# An antibody Fv against a DUF1659 domain-containing protein

An arginine, its long, positively charged side chain extending from a strand, is the most distinctive residue of the site examined here. Other arginines lie nearby, along with a largely hydrophobic stretch of helix. The target is a DUF1659 domain-containing protein from Eubacteriales, and the binder is an antibody Fv.

Target sequence: MAVMSTAKDSIMVVTLQVGLSQLGAPVLRQRSHANVVVAAPDQDVFDVANALYALQQYPVTEVRRDNRFELVNIA

Starting design: VH: QVQLVQSGAEVKKPGASVKVSCKASGYTFLAYFMEWVRQAPRQGLEWMGEIAPNIGITRLNQKFKDRVTMTRDTSTSTVYMELSSLRSEDTAVYYCARNDQLGYFDYWGQGTLVTVSS VL: DIVMTQTPLSLSVTPGQPASISCRSSQSLDDLPGSGALYWYLHKPGQPPQLLIYEVSNRYSGVPDRFSGSGSGTDFTLKISRVEAEDVGVYYCMQADANPATFGGGTKVEIK

Computed backbone of the complex, before any changes:
């Protein structure tokens, strides 16, 4: 009995700091970008995320990659 | 002042292509995404896709991905939307809109009427 | 695709009276991977659409305080406390966190 993991999709989520709360905590917003090539290296995903937001006013505080897999039995 | 000025109205036959331009001024062109939204007669608004003009990457509505191409010319601060294999249901007003990268379509072009008739 | 359903399809409102527009999403917007929220646009005749409300309840710059938004999950509301003649047009809700971004079908507001 063997299980194979098949990658289904990959989403890049970028967190931007858009301000501060009245108590001084960061106010964050997330932007998701679907259709990331499943085989793309994490470094390329990170570089694209930062390039997308390089010229805009809100600093990027996090780049996250969410991957989805299907587990199937290959007997 | 932020302005998005679109190319003029077009009349096309089924099977042809149309390329609509949207020239941006009054802001840092590369710092904002550009959206394309259309409205067919007596219909609601339909999102077609977006382009990040700084690096040219697009995010397209799957409904159109085989027929739509979005490009930009950074030297003229202009984005383009080209829709191919036109059908009568593609008759619509096509809008460009600026996205402040948090999802706000805050400034819109004046719209470009594309009429597809046989 | 996330379907955005607006009700009513049209409103005929006496000037100065309140109006309320509902937008319901086919999937909770809280479940989307971004920090997405719902947006409201007004499309007046002969003009491009204009942004009214962003992130459910925040008025865009220059939007009168008679406009307010509320809601969460799948149910969202735009309220106009006192409808004025310049408020005539078609109102659209939108979500932009899931691909594709989708608009509601629109609610036409008229003065009677």
């Amino acid at each position: 009995m063997a299980v194979m993991s098949t990658a289904k999709d990959s989403i890049m989520v970028v967190t931007l700091q858009v301000g501060l709360s009245q108590l001084g905590a960061p106010v964050l917003r997330q932007r998701s970008h679907a259709n990331v090539v499943v085989a793309a290296p994490d470094q390329d995903v990170f570089d694209v995320a930062n390039a997308l937001y390089a010229l805009q006013q809100y600093p990027v505080t996090e780049v996250r990659r969410d991957n989805r897999f299907e587990l199937v039995n290959i007997a | 002042q932020v302005q998005l000025v679109q190319s003029g109205a077009e009349v096309k036959k089924p099977g042809a292509s149309v390329k609509v331009s949207c020239k941006a001024s009054g802001y840092t062109f590369l710092a904002y995404f550009m959206e394309w939204v259309r409205q067919a007669p007596r219909q609601g608004l339909e999102w077609m896709g977006e382009i990040a003009p700084n690096i040219g990457i697009t995010r397209l509505n799957q409904k159109f991905k085989d027929r739509v191409t979005m490009t930009r010319d950074t030297s003229t601060s202009t984005v383009y939307m080209e829709l191919s294999s036109l059908r009568s249901e593609d008759t619509a007003v096509y809008y460009c809109a600026r996205n402040d990268q948090l999802g706000y379509f805050d400034y819109w072009g004046q719209g470009t009427l594309v009429t597809v008739s046989s | 695709d996330i379907v955005m359903t607006q009700t009513p399809l049209s409103l005929s409102v006496t000037p100065g009276q309140p109006a309320s527009i509902s937008c319901r999403s086919s999937q909770s917007l809280d479940d989307l991977p971004g920090s997405g929220a719902l947006y409201w646009y007004l499309h007046k005749p002969g003009q491009p659409p204009q942004l009214l409300i962003y992130e459910v309840s925040n008025r865009y710059s220059g939007v009168p305080d008679r406009f307010s938004g509320s809601g969460s999950g799948t149910d969202f509301t735009l309220k106009i406390s006192r409808v004025e003649a310049e408020d005539v047009g078609v109102y659209y809700c939108m979500q932009a966190d899931a691909n594709p971004a989708t608009f509601g079908g629109g609610t036409k507001v008229e003065i009677k």

All structures and outcomes below are computed from models of the interface, not measured. Binder residues carry the prefix H: (heavy chain) or L: (light chain), target residues carry none, and numbering is sequential along each chain. Each variant is built on and compared with the incumbent, the best design so far.

## 1. H:Leu30Ile and H:Phe33Tyr

In CDR-H1 of the starting design, H:Leu30 rests on Leu55, and H:Phe33 lies against His33, Leu52 and Tyr53. With both mutations, the complex is predicted to form less readily. No reliable pose emerges, so neither the altered branching nor the added hydroxyl can be singled out.

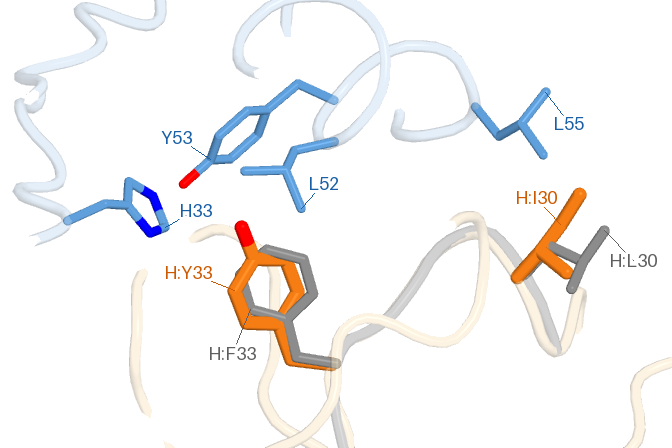
H:Phe33Tyr and H:Leu30Ile are laid onto the earlier pose near His33, Leu52, Tyr53 and Leu55, with old side chains gray, new ones orange and target residues blue. Only one of the repeated predictions is pictured each time, with dashes for its possible hydrogen bonds; some don't hold up in repeat predictions, and the text doesn't count them.

## 2. H:Ala31Leu and H:Leu102Trp

H:Ala31 contacts Leu55, while H:Leu102 in CDR-H3 meets Arg29 and Tyr58. Once both larger residues are in the sequence, predicted affinity is lower. Crowding is possible, but the modelled arrangement is too uncertain to show it.

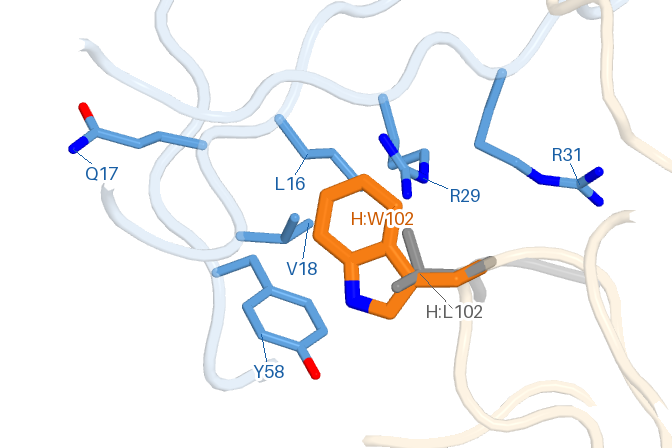
H:Leu102Trp is laid onto the earlier pose near Arg29, Arg31 and Tyr58.

## 3. H:Ile55Phe, H:Arg59Phe and L:Gly34Leu

In CDR-H2, H:Ile55 sits on the helix at Ala51 and Leu52, and H:Arg59 lies near the like-charged Arg31. L:Gly34 in CDR-L1 grazes Gln30 and Ser32. If these mutations are made, binding is expected to be poorer. The binder cannot be placed confidently; perhaps the added bulk outweighs any relief of charge repulsion.

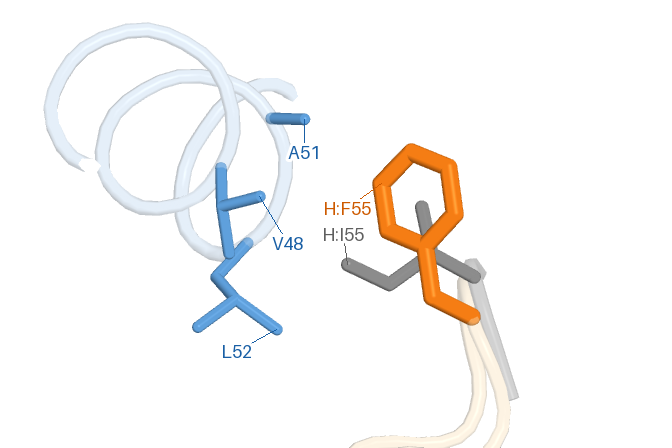
H:Ile55Phe is shown with Val48, Ala51 and Leu52.

## 4. H:Phe33Asp, L:Pro33Tyr and L:Asn99Asp

These mutations replace the H:Phe33 ring on His33, Leu52 and Tyr53, L:Pro33 on Ser32, and L:Asn99, which brushes Asn35 from CDR-L3. The combination is a predicted loser for binding. No dependable contacts explain this, although a carboxylate would plausibly be a poor partner for the hydrophobic helix.

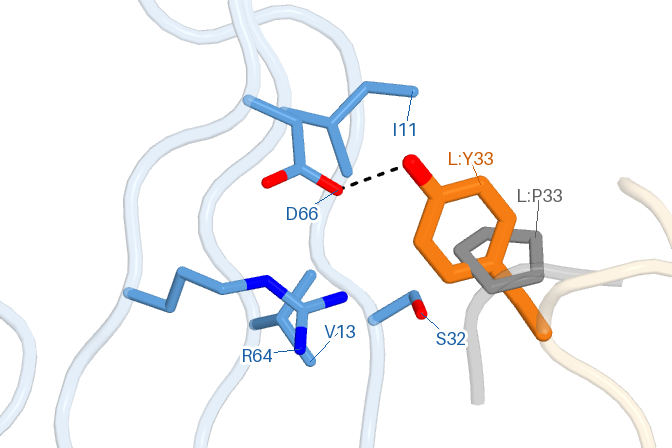
L:Pro33Tyr is shown with Val13, Ser32, Arg64 and Asp66.

## 5. H:Phe33Gln, L:Gly34Tyr and L:Ser35Tyr

The helix-facing H:Phe33 changes along with L:Gly34, beside Gln30 and Ser32, and L:Ser35, which contacts Arg29 and hydrogen-bonds to the Gln30 backbone. Once the mutations are introduced, the Fv is modelled as a weaker binder. Its pose is unresolved, so the cost cannot be assigned to either chain.

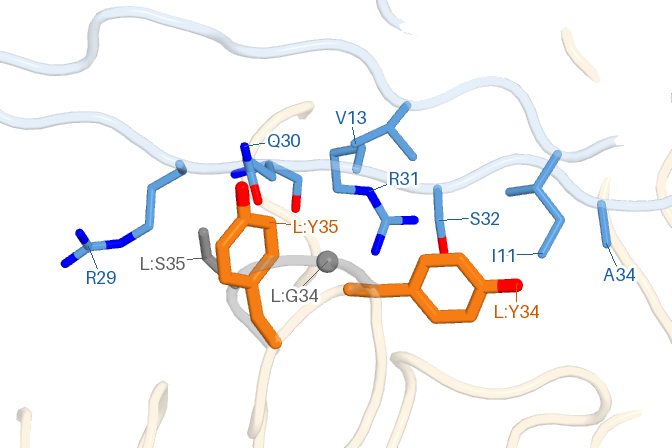
L:Ser35Tyr and L:Gly34Tyr are laid onto the earlier pose near Arg29, Gln30 and Ser32.

## 6. H:Leu30Arg, H:Phe33Tyr and L:Asn99Asp

Charges replace H:Leu30, on Leu55, and L:Asn99, near Asn35, while the ring against His33, Leu52 and Tyr53 gains a hydroxyl. This variant is expected to bind less avidly than the incumbent, still the starting design. It yields no trustworthy pose. Sharing H:Phe33Tyr with variant 1 casts suspicion on the hydroxyl, but both variants also lose H:Leu30.

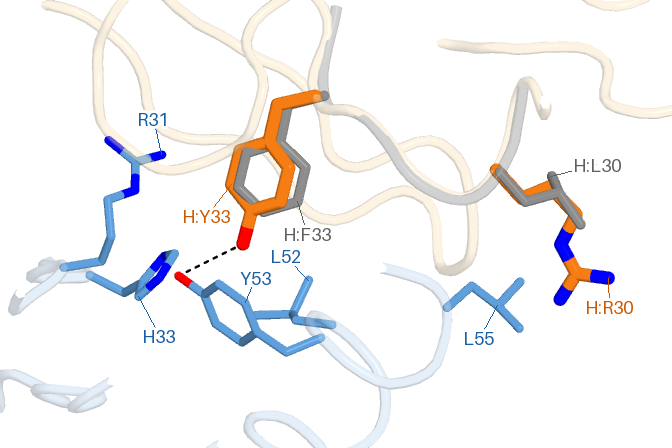
H:Phe33Tyr and H:Leu30Arg are shown with His33, Leu52, Tyr53 and Leu55.

## 7. H:Asn99Glu, L:Pro33Tyr and L:Ser35Tyr

H:Asn99 in CDR-H3 only just reaches Arg31. L:Pro33 rests on Ser32, and L:Ser35 engages Arg29 and the Gln30 backbone. With these mutations, the complex is predicted to form more readily, and all three are carried forward.

H:Glu99 forms a salt bridge with Arg31. L:Tyr33 lies against Val13 and Arg64 and hydrogen-bonds to Asp66, while L:Tyr35 keeps the Arg29 contact but gives up the bonds to Gln30. Elsewhere, H:Gln101 gains contact with Leu16 and a hydrogen bond to the Tyr58 backbone, H:Phe33 leaves His33, and L:Asp97 loses its backbone bond to Ser32. Charge pairing and wider aromatic packing probably outweigh the losses, though no mutation is isolated.

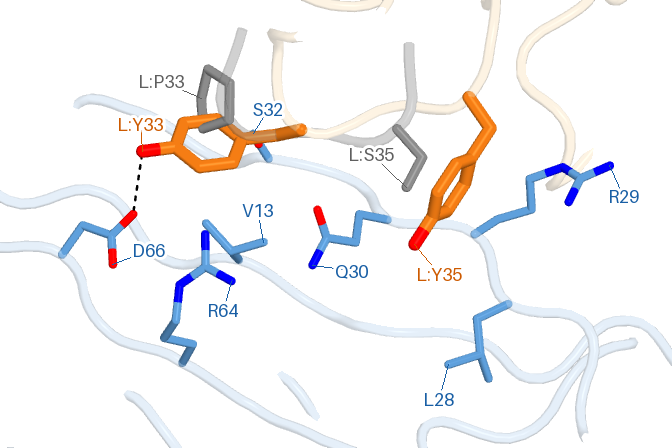
L:Pro33Tyr and L:Ser35Tyr are shown with Val13, Arg29, Arg64 and Asp66.

## 8. H:Tyr32Asp, H:Asp100Gly and L:Tyr33Arg

H:Tyr32 and H:Asp100 lightly touch Gln56 and Arg31, respectively, whereas L:Tyr33 engages Val13, Arg64 and Asp66. Once these mutations are in the sequence, predicted affinity is much lower. No credible pose identifies the cause. An arginine near Arg64 may be repelled, and glycine may loosen CDR-H3.

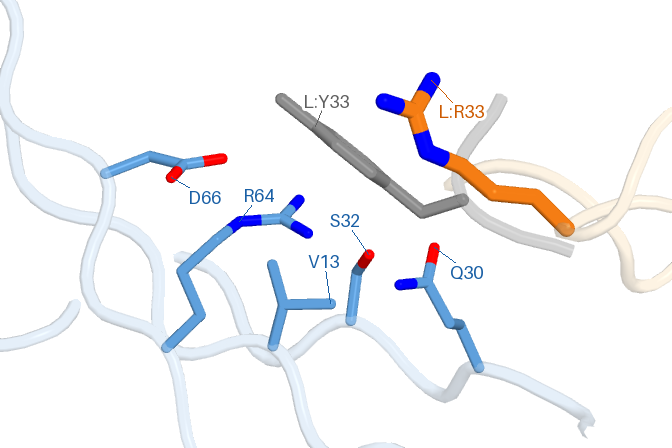
L:Tyr33Arg is shown with Val13, Arg64 and Asp66.

## 9. H:Phe33Ile, H:Glu99Asp and L:Asp30Val

H:Phe33 covers Leu52 and Tyr53, H:Glu99 pairs with Arg31, and L:Asp30 has no persistent target contact. If all three are changed, binding is expected to be far poorer. The geometry is uncertain, but aspartate, one methylene shorter than glutamate, may struggle to reach Arg31, and isoleucine lacks the flat face of the ring.

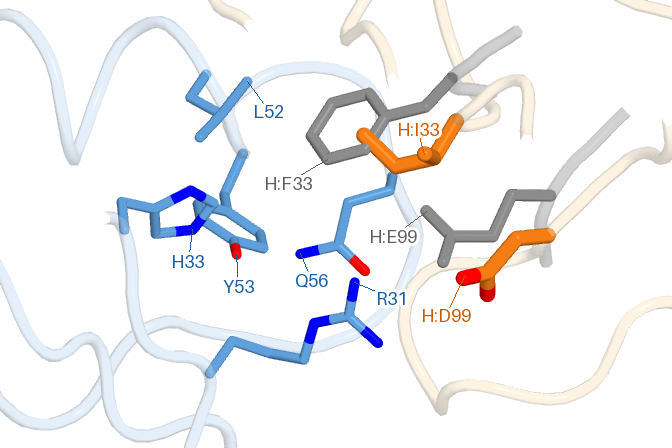
H:Phe33Ile and H:Glu99Asp are shown with Arg31, Leu52 and Tyr53.

## 10. H:Phe33Thr and L:Val56Ala

The ring on Leu52 and Tyr53 is exchanged together with L:Val56, a CDR-L2 residue without lasting target contact. The pair is a predicted loser for binding. H:Thr33 merely skims Leu52 and Gln56, although H:Ala31 settles against Leu55. Lost aromatic packing is the likeliest reason, but an indirect effect of L:Val56Ala remains possible.

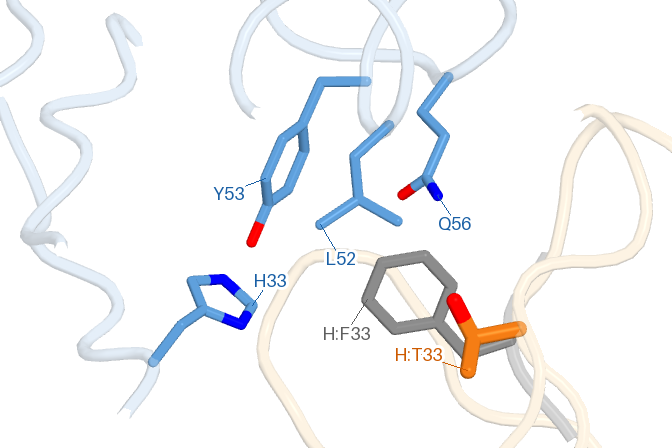
H:Phe33Thr is shown with Leu52, Tyr53 and Gln56.

## 11. H:Ile55Leu, H:Glu99Asp and L:Tyr35Ser

H:Ile55 contacts Ala51 and Leu52, H:Glu99 bridges to Arg31, and L:Tyr35 lies along Arg29. Once these mutations are introduced, the Fv is modelled as a much weaker binder. There is no settled pose to inspect, but H:Glu99Asp is shared with variant 9, suggesting that the length of the acid matters.

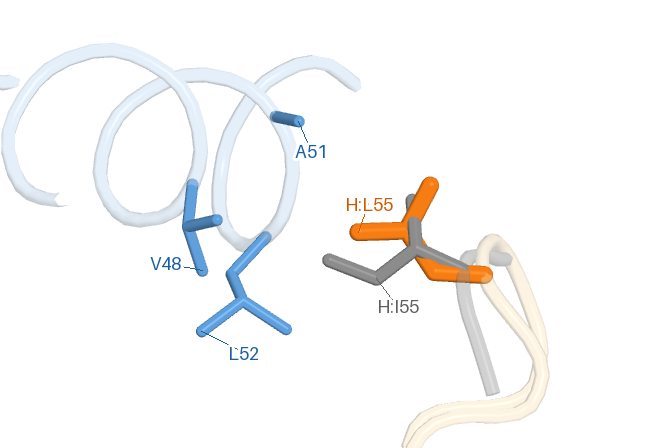
H:Ile55Leu is shown with Val48, Ala51 and Leu52.

## 12. L:Asp30Val and L:Leu32Asp

Neither L:Asp30 nor L:Leu32 in CDR-L1 touches the target consistently. The variant is expected to bind more avidly than the incumbent, and replaces it.

L:Asp32 forms a salt bridge with Arg64 and lies against Gln30, hydrogen-bonding to it through backbone and side chain. L:Asp31 now contacts Gln30 and bonds to its backbone, and L:Tyr33 reaches Thr15, while H:Asn54 loses its bond to the Leu52 backbone. L:Val30 stays unengaged. Since the loop's net charge is unchanged, the gain probably reflects better placement of the acid, though the valine may help shape the loop.

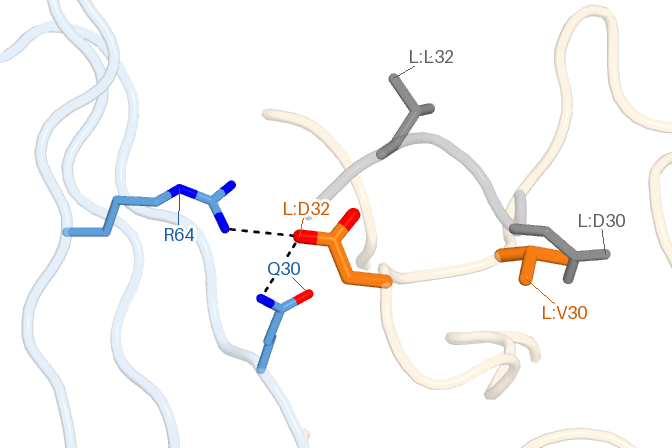
L:Leu32Asp and L:Asp30Val are shown with Gln30 and Arg64, the old binder laid onto the new pose.

## 13. H:Ile57Leu, L:Ala96Asn and L:Asn99Asp

H:Ile57 in CDR-H2 rests on Val48. In CDR-L3, L:Ala96 has no stable partner and L:Asn99 grazes Ala34 and Asn35. With these mutations, the complex is predicted to form more readily, and the variant becomes the incumbent.

H:Leu57 now meets Leu52, L:Asn96 brushes Arg31, and L:Asp99 sits against Ala34, hydrogen-bonded to its backbone. H:Asn54 regains its Leu52 bond and the framework residue H:Gln62 bonds to Asn35, while H:Arg59 loses a bond to His33. The benefit may be spread across these adjustments. L:Asn99Asp also appears in losing variants 4 and 6, a reminder that a combined result says little about each member.

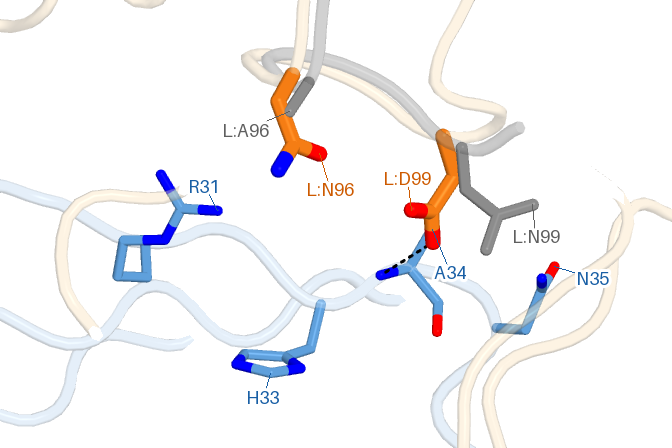
L:Asn99Asp and L:Ala96Asn are shown with Arg31, Ala34 and Asn35.

## 14. H:Leu30Ile, H:Glu99Asp and L:Asp99Leu

H:Leu30 touches Leu55, H:Glu99 pairs with Arg31, and L:Asp99 holds Ala34. Once these mutations are in the sequence, predicted affinity is far lower.

H:Ile30 still meets Leu55, but H:Asp99 and L:Leu99 both disengage. H:Gln62 loses Asn35 and H:Gln101 loses Leu16 and its bond to the Gln57 backbone, although H:Arg59 recovers His33. The missing salt bridge supports the inference that aspartate is too short for Arg31; losing Ala34 may add to the cost.

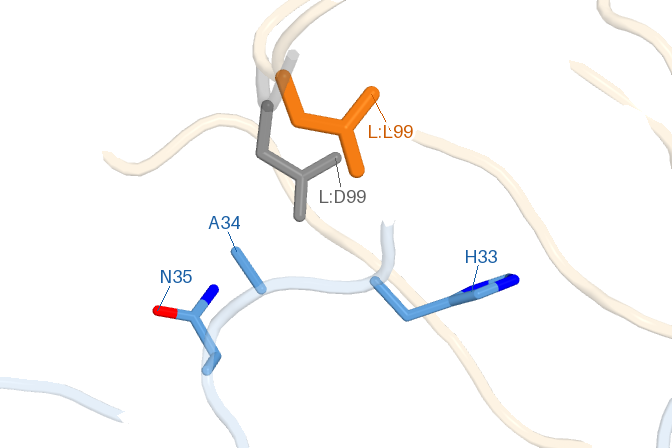
L:Asp99Leu is shown with His33, Ala34 and Asn35.

## 15. H:Ala31Asn, H:Glu99Tyr and H:Gly103Trp

H:Ala31 skims Leu55 and Gln56, and H:Gly103 lightly touches Arg31, the salt-bridge partner of H:Glu99. If these mutations are made, binding is expected to be much poorer.

H:Asn31 contacts Leu55 and bonds to Gln56 through its own backbone. H:Tyr99 lies against Arg31 and hydrogen-bonds to it, and H:Glu50 gains a salt bridge to that arginine. H:Trp103, however, finds no steady partner, H:Gln62 loses Asn35, and H:Gln101 loses Tyr53 and the Gln57 backbone. The new contacts apparently cannot replace the original pairing, or the bulky rings disturb CDR-H3.

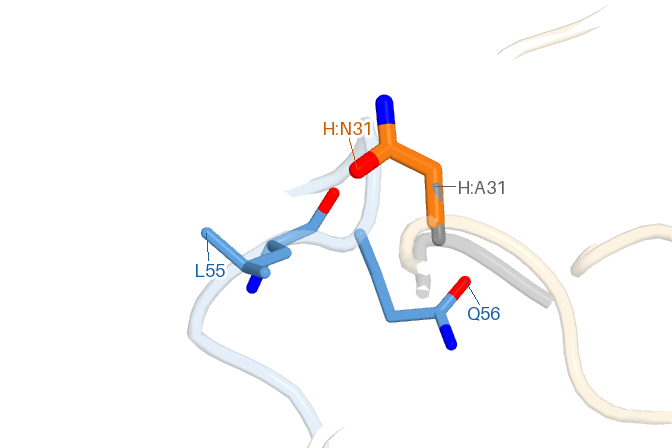
H:Ala31Asn is shown with Leu55 and Gln56.

## 16. L:Tyr35Ser, L:Glu55Tyr and L:Asp97Trp

L:Tyr35 and L:Glu55 both lie against Arg29, the latter forming a salt bridge from CDR-L2, while L:Asp97 grazes Ser32. The set is predicted to be about neutral for binding, and the incumbent stays.

L:Ser35 and L:Tyr55 both contact Arg29, the serine adding a hydrogen bond, and L:Trp97 spreads over Gln30, Arg31 and Ser32. These gains may balance the loss of the salt bridge and of the bond from H:Asn54 to Leu52.

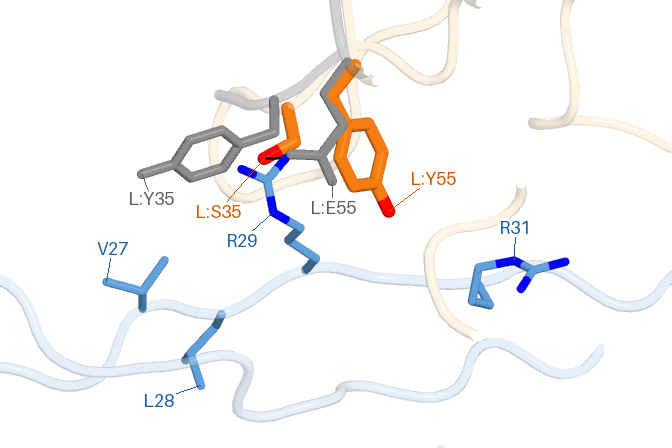
L:Tyr35Ser and L:Glu55Tyr are shown with Val27, Leu28, Arg29 and Arg31.

## 17. H:Glu99Ile, H:Leu102Asp and L:Asp31Ser

H:Glu99 pairs with Arg31, H:Leu102 rests on Tyr58, and L:Asp31 engages Gln30. Once these mutations are introduced, the Fv is modelled as a far weaker binder. No convincing pose results, but isoleucine cannot form a salt bridge and aspartate is probably a poor substitute for leucine against an aromatic ring.

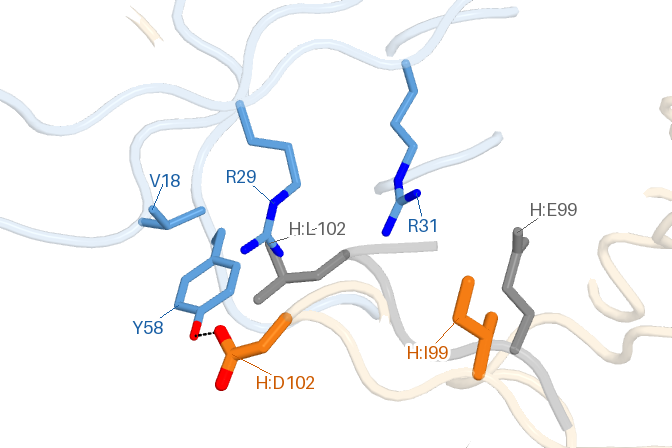
H:Leu102Asp and H:Glu99Ile are shown with Val18, Arg29, Arg31 and Tyr58.

## The best design and what the target favors

Variant 13 is the best overall, carrying H:Ile57Leu, H:Asn99Glu, L:Asp30Val, L:Leu32Asp, L:Pro33Tyr, L:Ser35Tyr, L:Ala96Asn and L:Asn99Asp. It is predicted to bind far better than the starting design, and its interface is modelled with moderate confidence.

Final design: VH: QVQLVQSGAEVKKPGASVKVSCKASGYTFLAYFMEWVRQAPRQGLEWMGEIAPNIGLTRLNQKFKDRVTMTRDTSTSTVYMELSSLRSEDTAVYYCAREDQLGYFDYWGQGTLVTVSS VL: DIVMTQTPLSLSVTPGQPASISCRSSQSLVDDYGYGALYWYLHKPGQPPQLLIYEVSNRYSGVPDRFSGSGSGTDFTLKISRVEAEDVGVYYCMQNDADPATFGGGTKVEIK

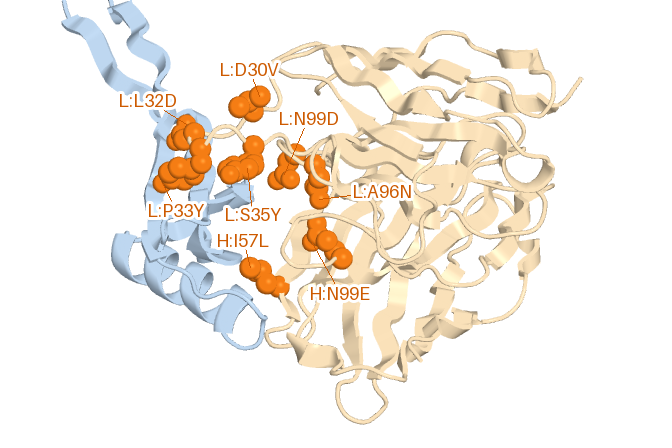
The whole final complex is shown with the target pale blue, the binder pale orange and side chains that differ from the start as orange spheres.

Because mutations always come in groups, the preferences at individual positions are inferences. The predictions favor acids placed to reach the target's arginines, above all H:Glu99 at Arg31, and also L:Asp32 at Arg64. The surroundings of Arg29 seem more tolerant, since L:Tyr35 and L:Glu55 can be exchanged at little predicted cost when L:Trp97 accompanies the change.

Along the helix and the following loop, the models favor hydrophobic side chains: H:Phe33 on Leu52 and Tyr53, supported by H:Leu30, H:Ile55, H:Leu57 and H:Leu102. L:Tyr33 supplies aromatic packing on the strands, ending against Thr15, Leu28 and Gln30. The polar residues H:Asn54, H:Gln101, L:Asp31 and L:Asp99 complete the interface by hydrogen-bonding to the target's backbone.

The predictions argue against shortening or neutralizing H:Glu99, replacing H:Phe33, crowding CDR-H3 with tryptophan, or putting a positive charge near Arg64. They favor a binder that keeps the helix covered and gives each acid enough reach to meet its arginine.